# Side-chain replacements in a nanobody designed against the HigB toxin

The target is the RelE-like HigB toxin of a type II HigAB toxin-antitoxin system from Gammaproteobacteria.

Target sequence: MKVVATHRLAEAKEKFPASKTALDGWFRIMNFTDFPSELALRQSFAEMRNSGNEYWFLVPGTTLLLKAMINFKAQVAMVKDIRPGVL

Starting nanobody (numbered sequentially, not by an antibody scheme): QVQLVESGGGLVQAGGSLRLSCAASGRVTSSTDYAWFRQAPGKEREFVAAVFSDGNTYYADSVKGRFTISRDNAKNTVFLQMNSLKPEDTAVYYCAAHPYSGGLYSSDGKKYWGQGTQVTVSS

This is the structural model for those sequences.
């Protein structure tokens, strides 16, 4: 699915340089294929939750939560926020 | 144009091993990421493993510790070593390639898919 607002990923890599590879990994997985549903996302991302169209991902191997707005019909994920947290 | 051809699939007993190969040809670059996906009958295609152009790897939780992805850039070949196979691993396995021209976030670069290889794990 297309990842938009990627400037927030770039900013997060500057703020959390130890998480750079993991943040790029999240982008690469999200961008690699279409995810037609929440179920499909859960098959690829074990540590995530959602409320409506808002999704939180624990970025693998980090303490960072990535918040995204996901439109499955449009196949777009908009990065909203990246900060330390727990699911 | 990139072409991907998978091989090494087959029938194996539970607990056995298989090694899948994916030969990439055409316009692949050192900035190409590779992944394996699989699709079982009646299910959506799911991510299995990725190897990125920087050499880092990522695995789905269901295969972590059992499967190993690797790449040979000199031969443009990607491998998936599958150990401790379970009936749940039965699927068509697809190789995928994503060349990033112009950098990671600056490209919607075309994704290329192989035709798939069948893996069947019997109990």

All structures and effects on binding are computed rather than measured, and reflect how a structure prediction model judges each interface.

## 1. D33W and D108Q

Replacing D33 in CDR1 with tryptophan and D108 in CDR3 with glutamine gives a variant that ranks far worse than the starting design, which remains the reference. Binder D33 forms a salt bridge with target R28 and lies against F32, whereas binder D108 only grazes target K2. The variant cannot be placed reliably on the target. Trading a charge partner of R28 for a bulky ring is the likelier cause, although the two replacements are not separated.

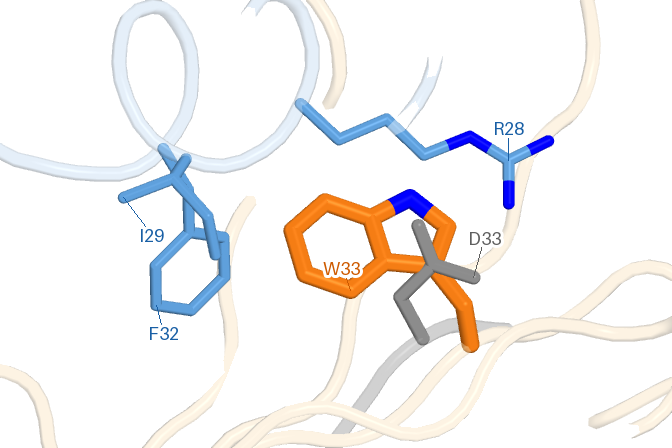
D33W beside target R28, I29 and F32, with the old side chain in gray, the new one in orange and target residues in blue. Only one of the repeated predictions is pictured each time, with dashes for its possible hydrogen bonds; the discussion ignores those that don't recur across predictions.

## 2. Y105N

Y105N, in CDR3, is predicted to destabilize the complex severely. The tyrosine covers a helical patch formed by target T6, L9, A10, K13 and F27, and hydrogen-bonds to D24. With asparagine, no dependable binding mode emerges, presumably because a short amide cannot span this largely nonpolar surface.

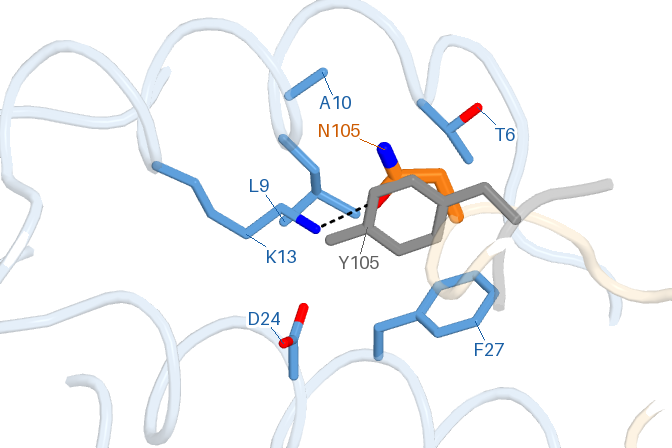
Y105N with target T6, L9, A10, K13, D24 and F27.

## 3. H98K and K111T

With H98K and K111T, both in CDR3, the modelled interface improves greatly, and this variant becomes the reference. Binder H98 contacts only target F32, while K98 reaches N31 as well. Binder T111 stays against target F32, as the lysine does, but its hydrogen bond goes to the backbone of F32 instead of N31. Elsewhere, binder Y105 stops packing against target K13. A flexible chain at 98 and a compact hydroxyl-bearing one at 111 may fit the end of this target helix more closely, but neither can be credited alone.

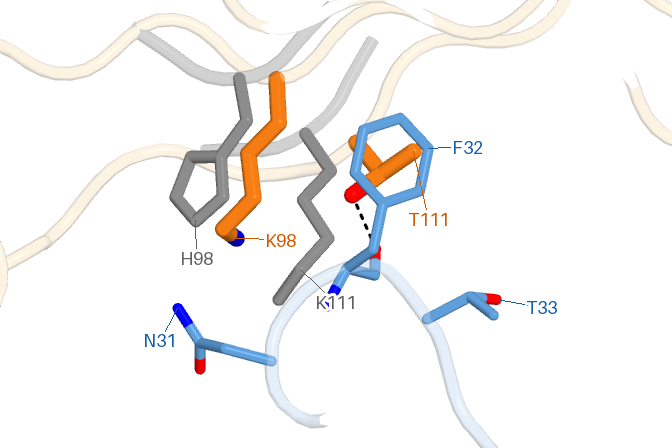
H98K and K111T near target N31, F32 and T33.

## 4. A96E and T111M

The CDR3 pair A96E and T111M is expected to give a much weaker binder than the reference. Binder A96 and T111 both touch target F32, and the variant's placement is too uncertain for new contacts to be read. Either replacement could be responsible: glutamate brings bulk and charge to an aromatic contact, and methionine lacks the hydroxyl that lets threonine bond to the target backbone.

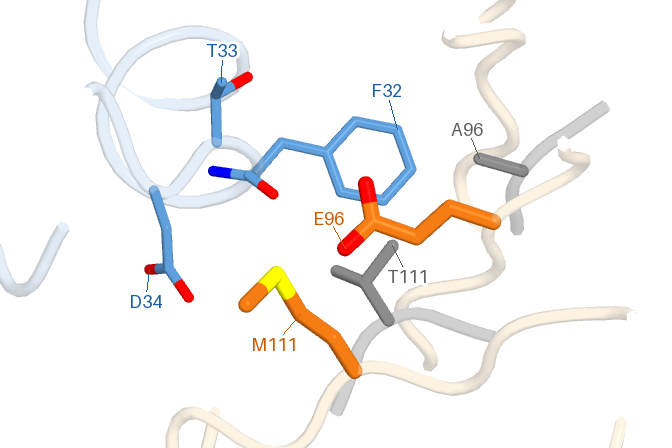
A96E and T111M with target F32, T33 and D34.

## 5. A35F and A97V

Combining A35F in CDR1 with A97V in CDR3 is predicted to be strongly deleterious. In the reference, binder A35 rests against target F32, and binder A97 lies at the margin of that contact. The variant has no well-defined position on the target. Both replacements add volume, which suggests that they crowd the space occupied by F32, even though their nonpolar chemistry would otherwise suit it.

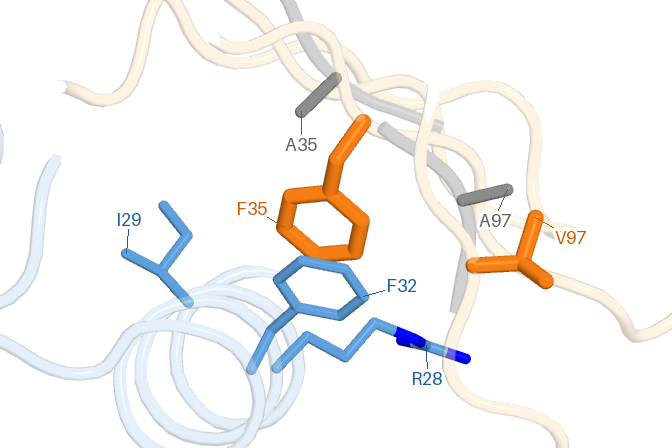
A35F and A97V with target R28, I29 and F32.

## 6. S53D

The CDR2 replacement S53D ranks worse than the reference. Serine makes only marginal contact with target R28, whereas aspartate forms a salt bridge with it. Meanwhile, binder framework residue E44 loses its hydrogen bond to target S37. The local contacts do not explain the decline. Because binder D33 already pairs with R28, a second carboxylate may add too little to repay the cost of shedding its water.

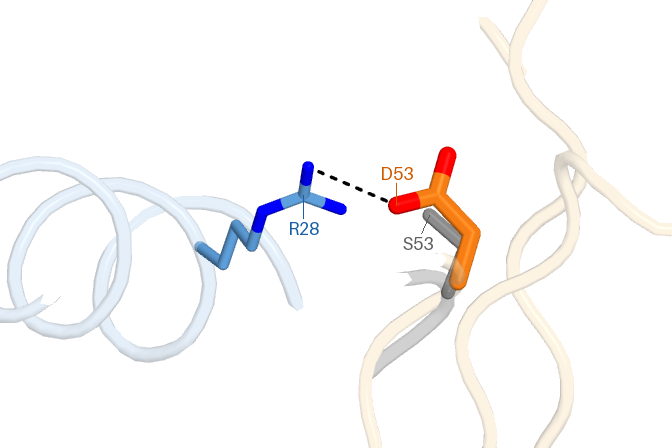
S53D beside target R28.

## 7. D33M and Y58K

When D33M in CDR1 is combined with Y58K in CDR2, the modelled interface deteriorates sharply. Binder D33 supplies the salt bridge to target R28. Binder Y58 sits against target I29, S44 and P60 and hydrogen-bonds to the S44 backbone. No reliable arrangement is found for the variant. Methionine cannot pair with arginine, and lysine brings a charge to a partly nonpolar site, so both may contribute. As in variant 1, the loss of D33 is not tested alone.

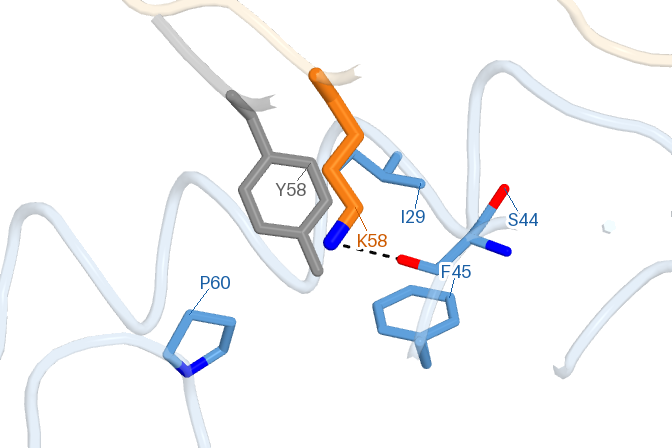
Y58K with target I29, S44, F45 and P60.

## 8. A96N

A96N, at the base of CDR3, ranks far worse than the reference. Asparagine still touches target F32, but contacts shift elsewhere. Binder E44, F47 and F52 lose contacts with target S37, S44 and G25, respectively, while binder S53 and Y105 gain hydrogen bonds to target R28 and D24. A larger, polar side chain beside F32 plausibly disturbs how the whole nanobody sits, a reading that also fits A96E in variant 4.

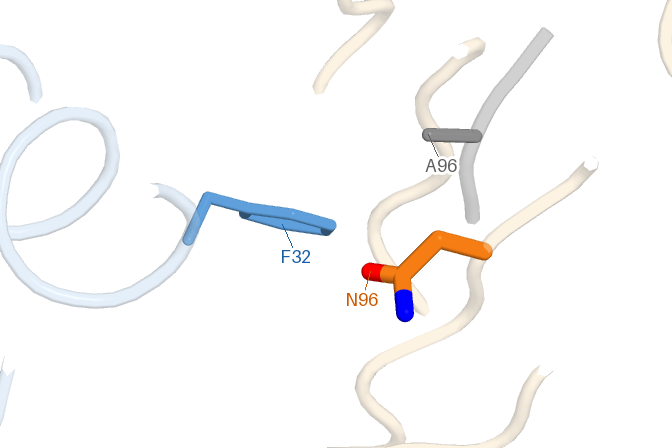
A96N beside target F32.

## 9. K98W

A much weaker binder is expected from K98W in CDR3. The lysine runs along target N31 and F32, whereas the tryptophan variant cannot be positioned with any certainty. Since both histidine and lysine are accommodated here, the indole is probably too broad and rigid for the available space.

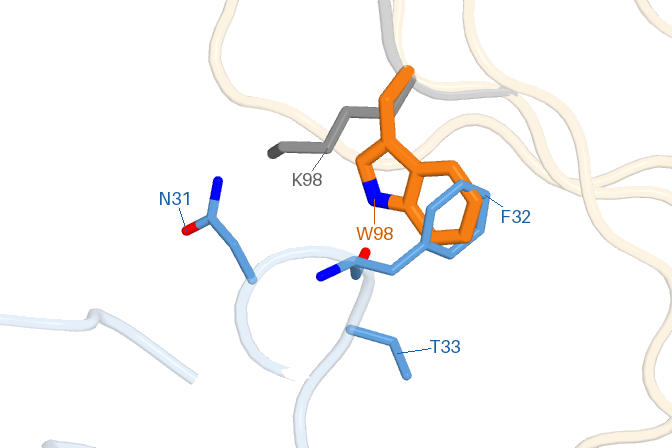
K98W, with the variant laid onto the reference pose, near target N31, F32 and T33.

## 10. N56G and K98R

Together, N56G in CDR2 and K98R in CDR3 are predicted to be neutral, and the reference is kept. Glycine gives up most of the contact between binder N56 and target T21. Arginine retains the contacts with target N31 and F32 and adds a hydrogen bond to the N31 backbone. Binder D54 also comes close to the like-charged target D24. Gains and losses may cancel, or each may be small, but a long, flexible, basic side chain appears acceptable at 98.

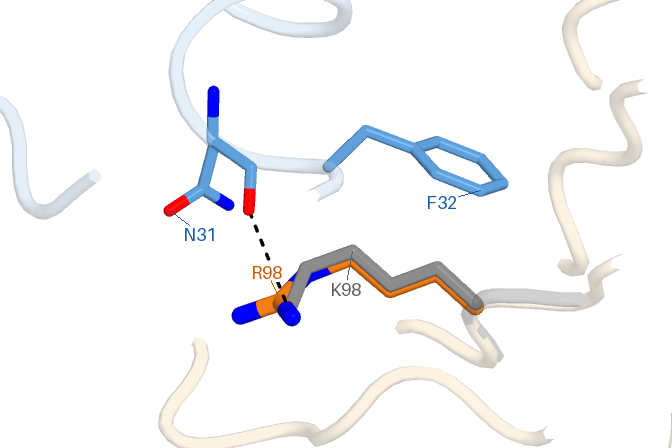
K98R with target N31 and F32.

## 11. Y105I

Y105I in CDR3 is predicted to destabilize the complex. In the reference, the tyrosine spans target T6, L9, A10 and F27 and hydrogen-bonds to K13, while isoleucine keeps only F27. Neighboring binder L104 loses its packing against target D24 and F27, the bond from binder E44 to target S37 disappears, and binder D61 approaches the like-charged target E47. Hydrophobicity alone seems insufficient at 105 without the reach of the tyrosine.

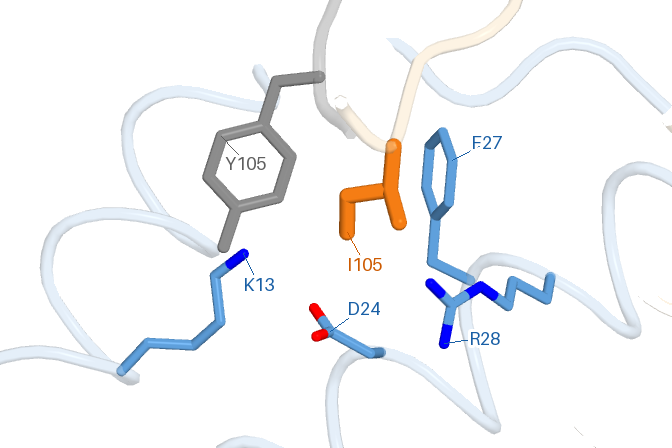
Y105I, with the reference binder laid onto the new pose, near target K13, D24, F27 and R28.

## 12. L104R

The modelled interface deteriorates with L104R in CDR3. Leucine nestles among target D24, F27 and R28, whereas arginine only brushes F27 and forms no salt bridge with D24. Binder S107 gains a hydrogen bond to target N31, but binder E44 loses its bond to target S37. This site probably favors nonpolar packing, and the nearby target R28 may also disfavor another positive charge.

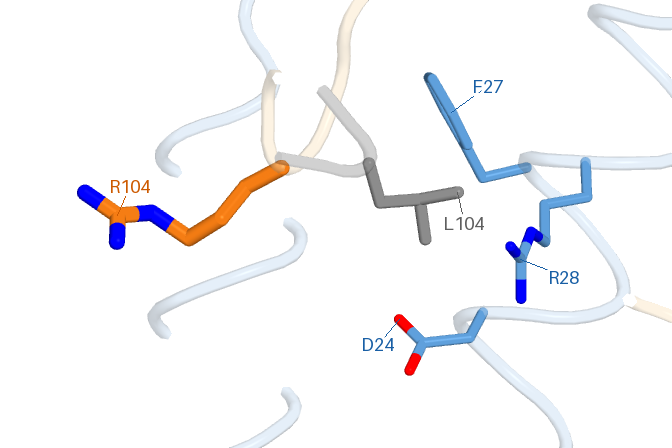
L104R with target D24, F27 and R28.

## 13. Y105R

The variant carrying Y105R in CDR3 ranks far worse than the reference. The broad footprint of the tyrosine shrinks to glancing contacts with target T6 and F27. Binder E44, F52 and L104 also lose contacts with target S37, I29 and R28, respectively. Arginine is long enough, but its charged, flexible chain is likely a poor match for a nonpolar patch bordered by target K13.

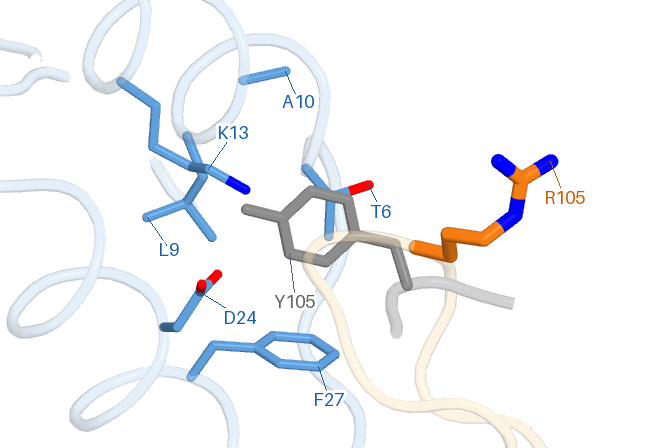
Y105R with target T6, L9, A10, K13, D24 and F27.

## 14. L104V

L104V in CDR3 is expected to yield a weaker binder. Where leucine fits against target D24, F27 and R28, valine only skims K13, D24 and F27. Binder Y105 gains a hydrogen bond to target D24, while binder K98 and E44 lose contacts with target N31 and S37, respectively. Valine is nonpolar but shorter, so this result and variant 12 together suggest that both reach and chemistry matter at 104.

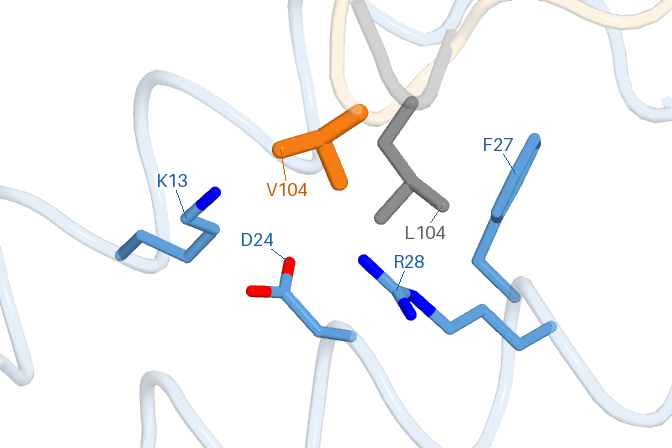
L104V with target K13, D24, F27 and R28.

## 15. N56L and Y105N

Pairing N56L in CDR2 with Y105N in CDR3 is predicted to be highly deleterious. Binder L56 preserves the contact with target T21, but binder N105 retains only a faint touch on target T6. Binder E44, F52 and L104 lose contacts with target S37, I29 and D24, respectively, and binder D61 nears the like-charged target E47. A new salt bridge from binder D54 to target R28 does not compensate. Y105N is the probable cause, given its effect alone in variant 2.

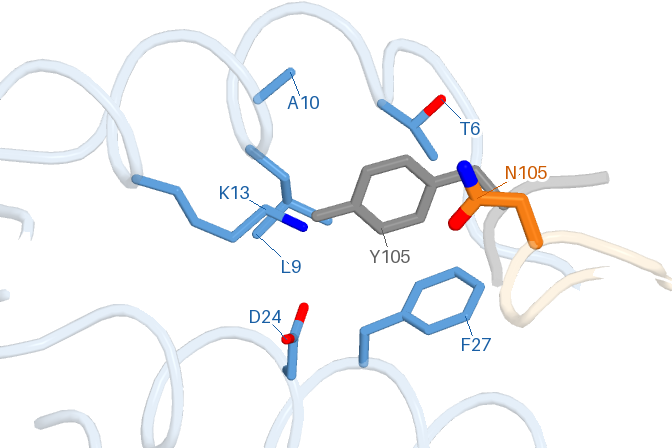
Y105N among target T6, L9, A10, K13, D24 and F27.

## 16. Y58H

Y58H in CDR2 is predicted to stabilize the complex, and the variant becomes the reference. Histidine no longer packs against target S44, but it keeps the hydrogen bond to that backbone and the contacts with target I29 and P60. Binder F47 gains contact with target Q43, and binder S53 and Y105 gain hydrogen bonds to target R28 and D24. The smaller ring may preserve the main roles of the tyrosine while letting the surrounding interface settle more closely.

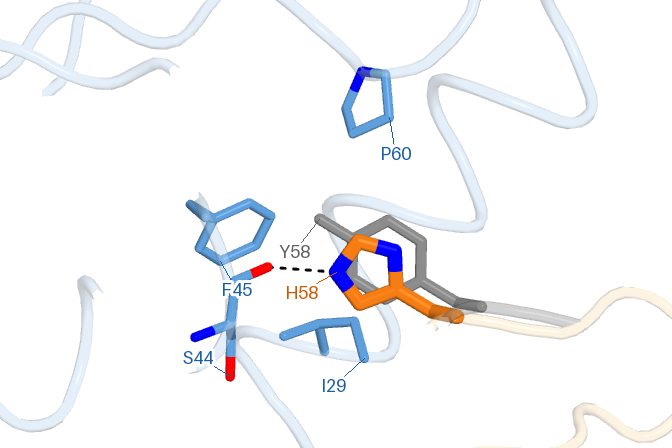
Y58H with target I29, S44, F45 and P60.

## The resulting design

Variant 16 is the best design overall. It carries Y58H, H98K and K111T, ranks far better than the starting nanobody, and has a confidently predicted interface.

Final sequence: QVQLVESGGGLVQAGGSLRLSCAASGRVTSSTDYAWFRQAPGKEREFVAAVFSDGNTHYADSVKGRFTISRDNAKNTVFLQMNSLKPEDTAVYYCAAKPYSGGLYSSDGKTYWGQGTQVTVSS

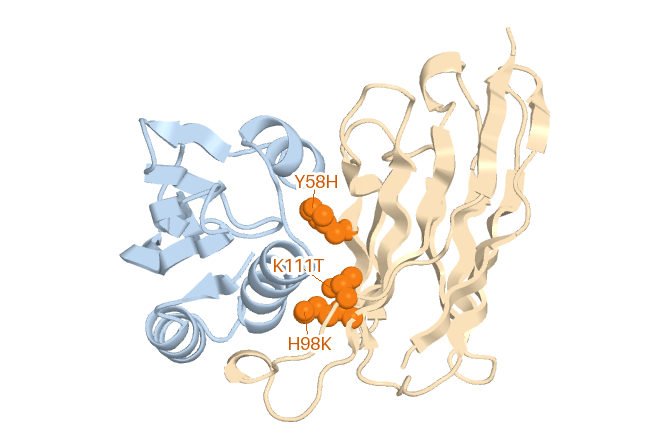
The whole final complex, with the target in pale blue, the binder in pale orange and side chains that differ from the start as orange spheres.

## What HigB wants from a binder

The predictions favor a close, uncrowded fit around target F32. On the binder, this means alanines at 35 and 96, framework F37 alongside, and a long, flexible basic residue at 98 paired with a threonine at 111 that bonds to the target backbone. At a second site, around target F27, they favor leucine at binder position 104 and tyrosine at 105, whose ring extends over target T6, L9 and A10 and which hydrogen-bonds to K13 and D24.

Binder F52 covers target G25, R28 and I29, and histidine is preferred to tyrosine at binder position 58, between target I29, P60 and the S44 backbone. Binder D33 appears worth keeping as the charge partner of target R28, although that evidence comes only from paired replacements.

The predictions disfavor added bulk or polarity at the small positions beside target F32, tryptophan at binder position 98, shorter or positively charged side chains at 104 and 105, and aspartate at 53. An extra salt bridge or hydrogen bond is no guarantee of a better modelled interface when existing contacts are lost along with it.